The target is a PAS domain-containing protein from Skermanella, possibly a single domain of it. The binder is a nanobody that starts out against a helix and its neighbouring loops. All structures and outcomes here are computed, and none comes from measurement.

Target sequence: MLLNDLKQITVNSFGIAEEVVDSTVVARSPFQSRLTEQLFRWWEKVSVDGIPQWSAFDITSHPALASNIYIVKALDCGSFQLRLYGERAIQIIGHNATGEVITSTSQGAISEHLHSYFTRVLAAGKCWRCRGPLLYAGREHRQFESIDIPMCRYGPEPDTILGVIDLLK

Starting nanobody: QVQLQESGGGLVQPGGSLRLSCAASGSTSSILLMGWYRQVPGKERELVATISRGGFTFFADSARGRFTISRGNAKNTVYLQMNNLKPEDTAVYYCWSVAYSGGFRTTWGQGTQVTVSS

The two are predicted to dock like this:
């Protein structure tokens, strides 16, 4: 299953708000999901000295998040591989994207958007929050909230994204 | 290694326009994104706009609708067209790039001052 199988988004607007999120932003616009907020509070705690190491995250300490988690790995060519672990995350996005590779140019508007977004997450070295409509057929009326955290796992530079996605009411 | 050179800053009245330019040199084939950050004294740099290798653009909310970003065809040059400028747009504007070379590598320009004042 490829990302291009997802429902098409318009190039001019995905309807998805993307922002760097810190405590000032949260005071102005609180998280709507308890799950995304839980991961954000973890990130605040562990990011005091910089971008967190992968070893700082222990899923057994966050059992409520386990089904909603996904992981993105940066590849040597500057592409990204989706490592989707959570059953609920799969249900929300509408297919199991585990193993799919996102490049900057070859797979259409959604793939190029995701590549730009993941690059911005890693380059900023800060937590990002997204809100918007689900992008696949039959669920466009549903809203999601997600959070994406840059992490160092395989080297000293950010190379991994830990994310949580949840449906909103 | 990538080097970035900005130009085009200056003083402008509210409602005016400026066009910033950024030329990249060096190992430019590895560049994935280019764009602009800005910084007001005493605050952290904030993202303004990016453009990907494939031409996908992203804008921060404060820039959406007033700014456009584009790329020159023959060179790794990026332009930020800023229209309807407001006093809150006053900042040092930094060209910024991300390249992949054994990791994601950021490069910053030296900055160009934009001042919006009557």
């Amino acid at each position: 299953m490829l990302l291009n199988d997802l429902k098409q988004i318009t190039v001019n607007s995905f309807g998805i708000a993307e922002e760097v999120v810190d405590s000032t932003v949260v005071a102005r616009s609180p998280f709507q999901s308890r799950l995304t907020e839980q991961l954000f509070r973890w990130w605040e705690k562990v990011s005091v000295d910089g971008i967190p190491q992968w070893s700082a995250f222990d899923i057994t300490s966050h059992p409520a998040l386990a089904s909603n988690i996904y992981i993105v790995k940066a590849l040597d060519c500057g592409s990204f591989q989706l490592r989707l672990y959570g059953e609920r995350a799969i249900q929300i996005i509408g297919h199991n994207a585990t193993g799919e590779v996102i490049t900057s140019t070859s797979q259409g508007a959604i793939s190029e958007h995701l590549h730009s977004y993941f690059t911005r997450v890693l380059a900023a070295g800060k937590c990002w929050r997204c809100r918007g409509p689900l992008l696949y057929a039959g669920r466009e009326h549903r809203q999601f909230e997600s959070i994406d955290i840059p992490m160092c796992r395989y080297g000293p530079e950010p190379d991994t994204i830990l994310g949580v996605i949840d449906l909103l009411k | 290694q990538v080097q970035l050179q900005e130009s085009g800053g200056g003083l402008v009245q509210p409602g005016g326009s400026l066009r910033l330019s950024c030329a990249a040199s060096g190992s430019t084939s590895s560049i994935l994104l280019m764009g602009w950050y800005r910084q007001v004294p005493g605050k952290e740099r904030e993202l303004v706009a990016t453009i990907s290798r494939g031409g996908f653009t992203f804008f921060a909310d404060s820039a959406r609708g007033r700014f456009t970003i584009s790329r020159g065809n023959a060179k790794n040059t990026v332009y930020l067209q800023m229209n309807n400028l407001k006093p809150e747009d006053t900042a040092v504007y930094y060209c910024w790039s991300v390249a992949y070379s054994g990791g994601f590598r950021t490069t910053w320009g030296q900055g160009t001052q934009v001042t919006v004042s009557s």

Numbering is sequential along each chain, with no antibody scheme. Residues belong to the binder unless marked as the target's. Initially, CDR1 rests on target H115 and T119, CDR2 lies along the same helix from target E112 to R120, and CDR3 reaches between the helix and target residues A74 to F80. Each round mutates the parent, the best design so far.

## Round 1: L32H/G54F

Is L32H/G54F predicted to bind better than the parent, worse, or the same? Far worse. In the parent, L32 packs against target H115, and G54 grazes target E112. The variant cannot be placed reliably on the target, and either mutation could be responsible.

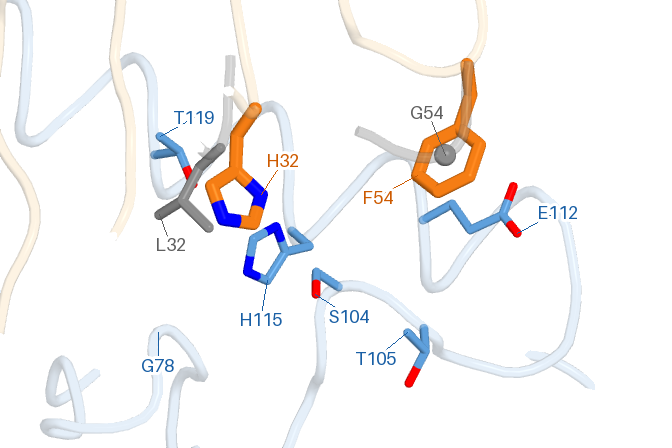
L32H/G54F near target E112, H115 and T119, with old side chains in gray, new ones in orange and target residues in blue. Throughout, dashed lines are the polar contacts of just the one model drawn; some don't hold up in repeat predictions, and the text doesn't count them.

## Round 2: L33N/Y100I

Does L33N/Y100I push predicted affinity up or down? Sharply down. L33 rests on target T119, while Y100 covers the target's D76–G78 loop and hydrogen-bonds to the backbone of target L75 and D76. No convincing complex emerges. Isoleucine's side chain cannot make those bonds and asparagine is less hydrophobic than leucine, so both may contribute.

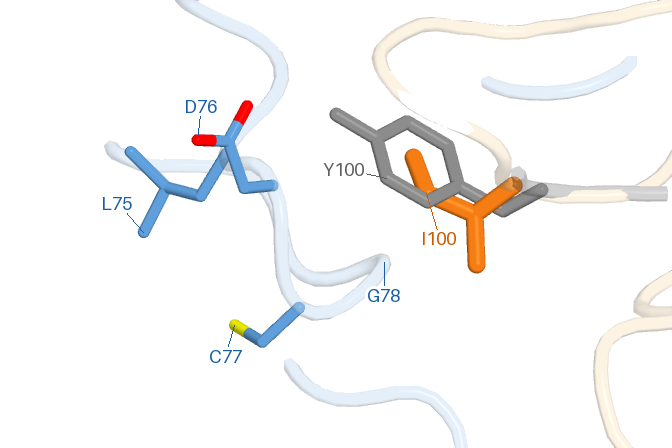
Y100I beside target L75, D76, C77 and G78.

## Round 3: F58Y/A99S

Where should F58Y/A99S rank against the parent in predicted binding? Far below it. F58 lies against target R120 and W128, and A99 has no lasting contact with the target. Each mutation only adds a hydroxyl, yet the binding mode becomes uncertain. The contacts do not explain why.

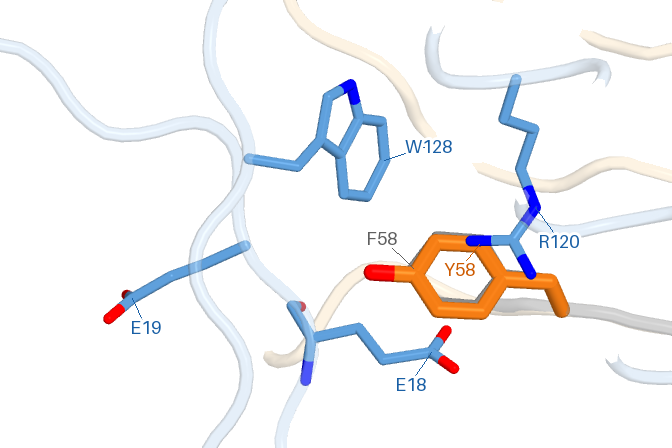
F58Y laid onto the parent's pose, near target R120 and W128.

## Round 4: F104N

True or false: F104N changes predicted binding very little. False; it deteriorates greatly. F104, in CDR3, sits in a largely hydrophobic pocket formed by target A74, G78, F80, T119 and L122. Small, polar asparagine probably leaves that pocket unfilled, and the variant finds no dependable pose.

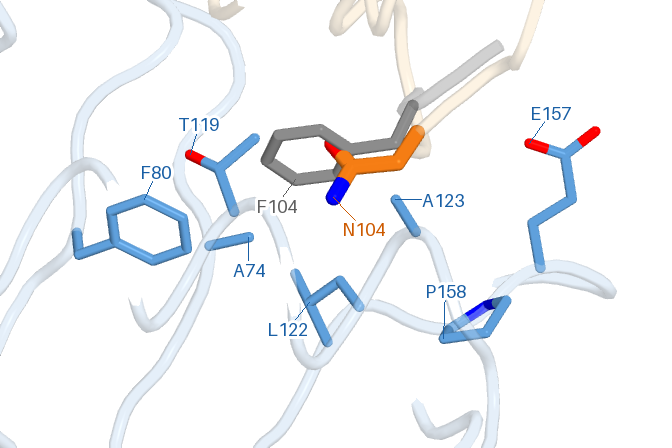
F104N among target A74, F80, T119 and L122.

## Round 5: S52K/F104W

How does S52K/F104W stack up against the parent? Far behind in predicted binding, with no clear placement. S52 hydrogen-bonds to target E112, and F104 occupies its pocket. Lysine could complement the glutamate and tryptophan remains aromatic, but either may be too large for the space.

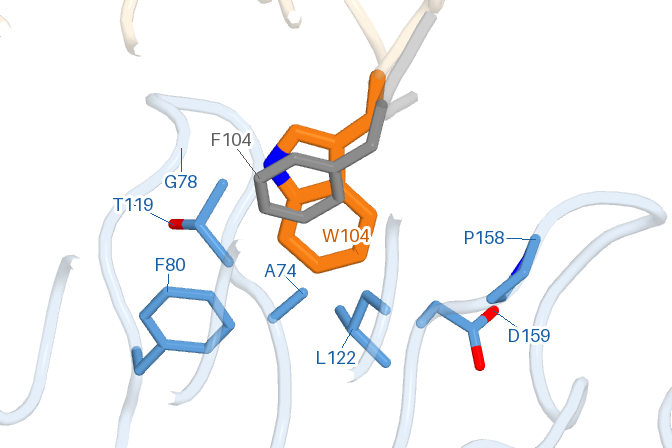
F104W laid onto the parent's pose, among target A74, F80 and L122.

## Round 6: G54P

Does G54P make the nanobody a weaker binder? Yes, it is predicted to be much weaker. G54 only brushes target E112, yet the variant has no well-defined pose. Proline restricts the backbone and may prevent a CDR2 shape that glycine allows.

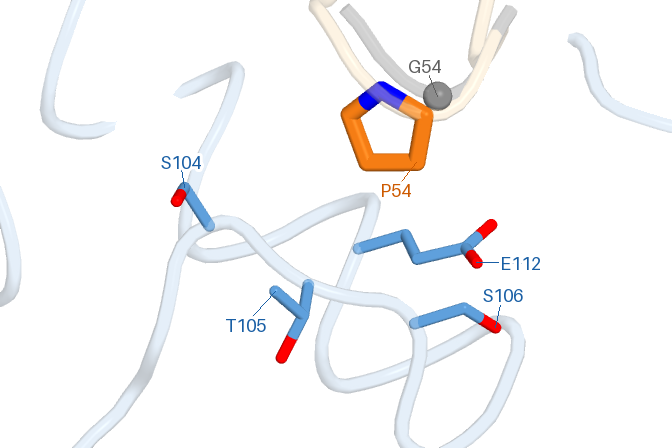
G54P near target S104, T105, S106 and E112.

## Round 7: F58N

Is F58N better, worse, or the same as the parent? Far better in predicted binding, and it becomes the new parent. F58 lies on target R120 and W128, whereas N58 meets target N12 as the nanobody shifts.

Framework L47 moves from target W128 to T10, and E44 loses its salt bridge to target K126. Meanwhile, L32 gains contact with target T119, and L33 with target R120. The smaller side chain may allow a better overall seating, so the gain need not come from asparagine's own contact.

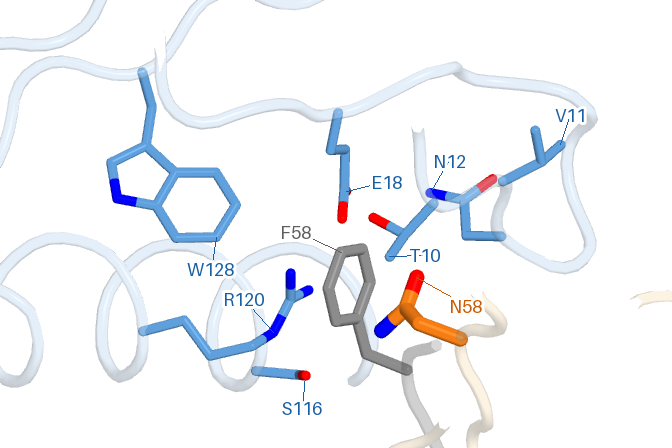
F58N with target T10, N12, R120 and W128.

## Round 8: L33R/F104I

Which way does L33R/F104I move predicted affinity? Far down, leaving no trustworthy pose. L33 now lies against target S116, T119 and R120, where an arginine might meet like charge. Isoleucine may also fill the pocket less well than the F104 ring. The two effects cannot be separated.

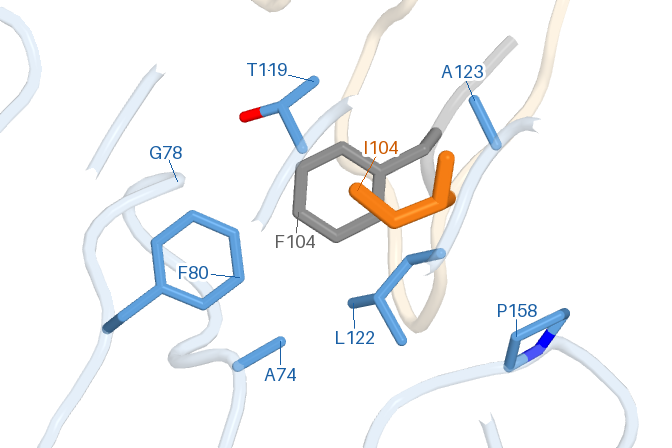
F104I among target A74, F80, L122 and A123.

## Round 9: T50E/F56W

How should T50E/F56W rank against the parent? Far below it in modelled binding. T50 hardly reaches target R120, whereas E50 forms a salt bridge with it and hydrogen-bonds to target S116. W56 keeps the F56 contact with target E112 and adds target H113 and S116.

Elsewhere, L33 loses target R120, and F59 loses its backbone hydrogen bond to target V11. R64 trades packing on that valine for a hydrogen bond, and D61 gains contact with it. The rearrangement may cost more than the attractive new contacts repay.

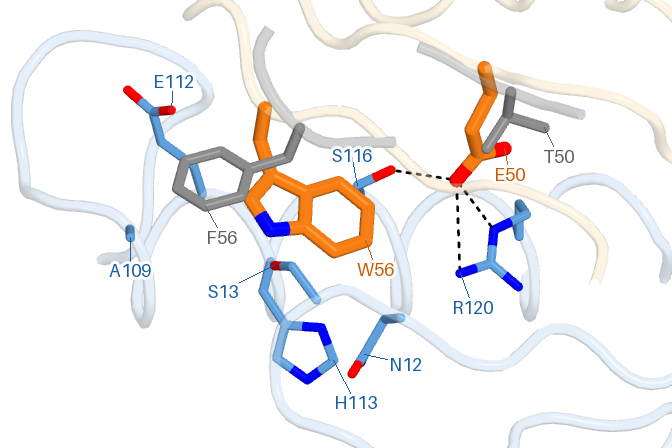
T50E/F56W facing target E112, H113, S116 and R120.

## Round 10: Y100R

True or false: Y100R makes little difference to predicted binding. False; it falls steeply. Y100 lies over target D76, C77 and G78, hydrogen-bonding to that loop's backbone. Arginine gives no reliable complex despite the nearby aspartate, suggesting that the ring's fit matters more than opposite charge.

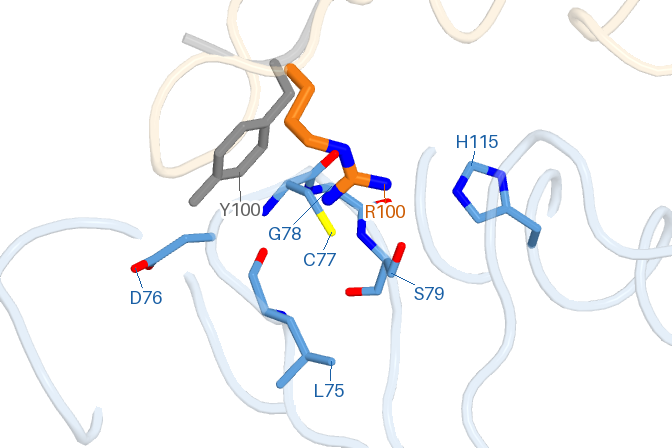
Y100R laid onto the parent's pose, beside target D76, C77 and G78.

## Round 11: L33I

How does L33I compare with the parent? Roughly level in predicted binding, so it is not kept. Both isomers contact target S116, T119 and R120, which seem to tolerate the altered branching. New contacts from framework E44, R45 and E46 to target K7 bring no evident benefit.

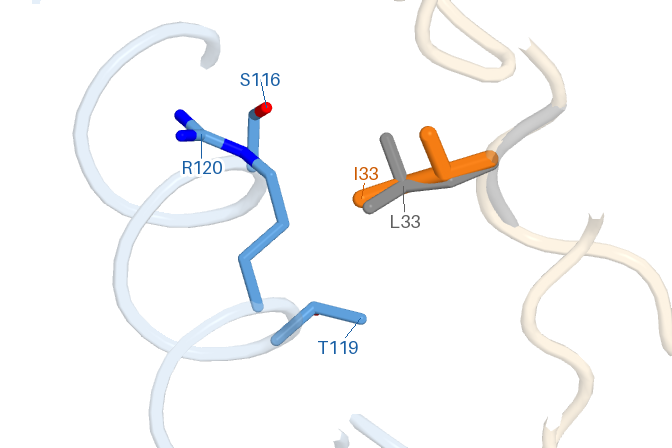
L33I against target S116, T119 and R120.

## Round 12: R105K

Does R105K weaken the binder? No, predicted binding is about the same, and the parent stays. Either residue forms a salt bridge with target E157, so the positive charge appears to matter more than which side chain carries it.

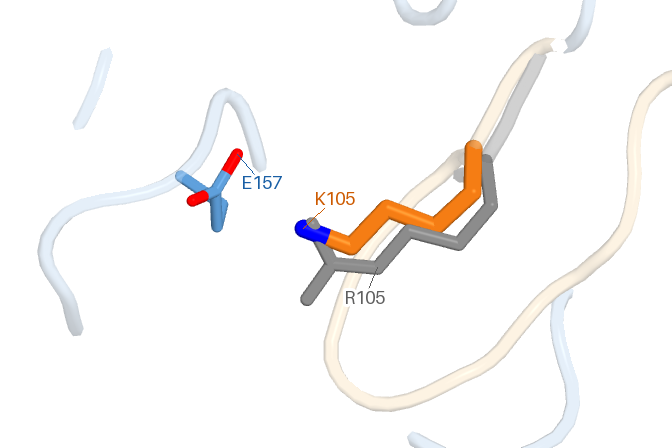
R105K beside target E157.

## Round 13: T106N

Is T106N expected to bind better, worse, or the same? Better, and it joins F58N in the parent. T106, in CDR3, only skims target A123, while N106 hydrogen-bonds to its backbone. The amide's longer reach probably accounts for the gain.

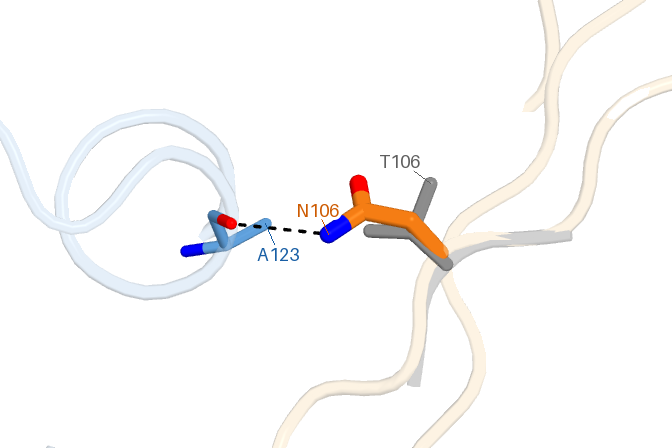
T106N beside target A123.

## Round 14: S52R

Does S52R send predicted affinity up or down? Down, by a wide margin. S52 has no persistent target contact in this parent, and the variant's placement is uncertain. Together with round 5, this suggests that a long, positive side chain fits poorly here.

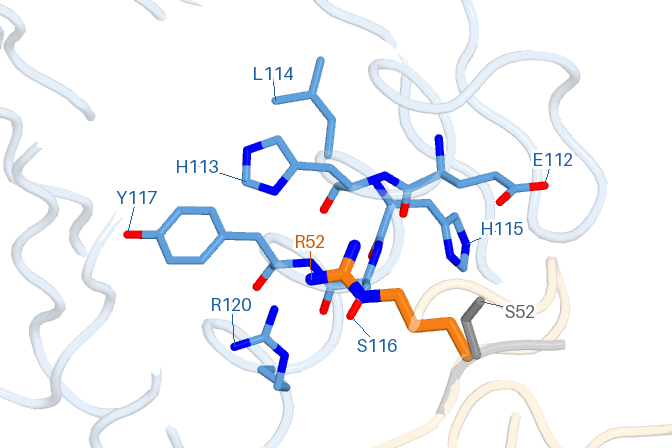
S52R laid onto the parent's pose, near target E112, H113 and S116.

## Round 15: L32V/N58Q

Where does L32V/N58Q rank against the parent? Far below it in predicted binding. L32 touches target H115 and T119, but the shorter V32 reaches only the histidine. Q58 retains the N58 contact with target N12, adds target T10, and hydrogen-bonds to target E18 and R120. The lost packing or the longer amide could be at fault, since neither mutation is tested alone.

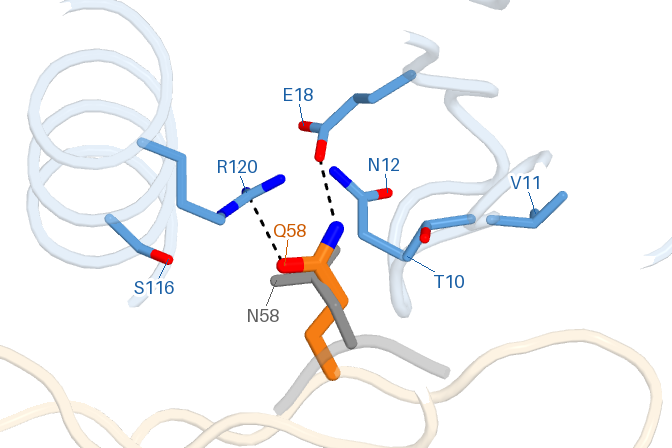
N58Q among target T10, N12, E18 and R120.

## Round 16: L33Q/G54K

True or false: L33Q/G54K leaves predicted binding almost unchanged. False; it improves, and both mutations are kept. Where L33 only packs, Q33 hydrogen-bonds to target R120 and to both the side chain and backbone of target S116, though it gives up target T119. K54 lies against target T105, Q107 and E112, where glycine made scant contact. Both plausibly suit this polar surface, but neither can be credited alone.

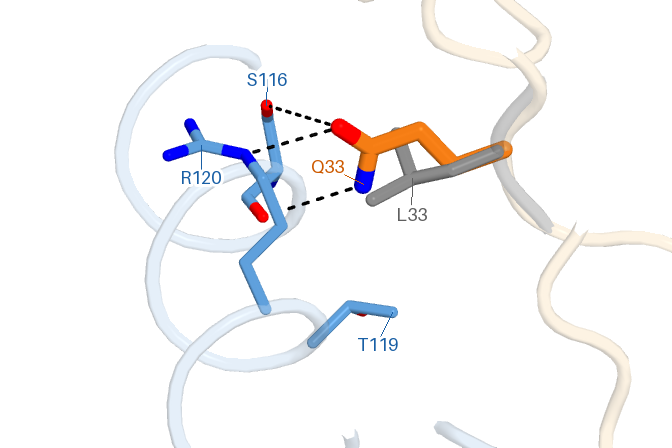
L33Q against target S116, T119 and R120.

## The resulting design

The best design overall is L33Q/G54K/F58N/T106N, predicted to bind far better than the starting nanobody.

Its sequence: QVQLQESGGGLVQPGGSLRLSCAASGSTSSILQMGWYRQVPGKERELVATISRKGFTNFADSARGRFTISRGNAKNTVYLQMNNLKPEDTAVYYCWSVAYSGGFRNTWGQGTQVTVSS

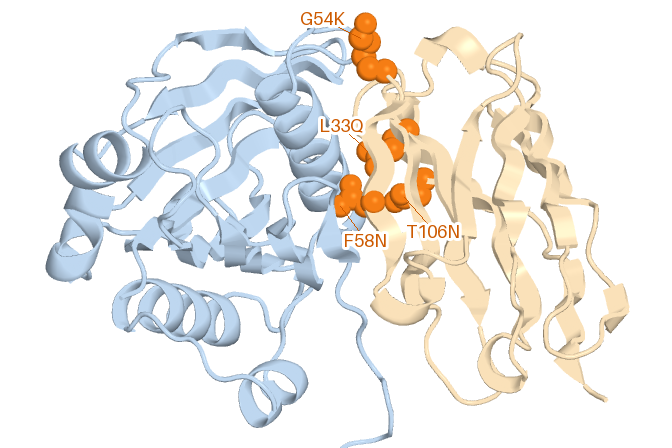
The whole final complex, with the target in pale blue, the binder in pale orange and the L33Q/G54K/F58N/T106N side chains as orange spheres.

## What this target wants

The predictions favor aromatic anchors in CDR3: phenylalanine at 104 for the hydrophobic pocket and tyrosine at 100 for the target's D76–G78 loop. Nearby, they favor asparagine at 106 to reach the backbone of target A123, while arginine or lysine at 105 pairs with target E157.

Along the target helix, the best design retains hydrophobic L32, F56 and V98, and gains from Q33 and K54 together. At 58, asparagine is favored over phenylalanine, with a pose that engages the target's T10–N12 strand.

The predictions argue against proline at 54, arginine at 52 or 100, and asparagine at 104. Other replacements at 104 also fare poorly, though only in paired mutations. Extra hydrogen bonds or salt bridges are no guarantee of stronger predicted binding, especially when existing contacts are lost alongside them.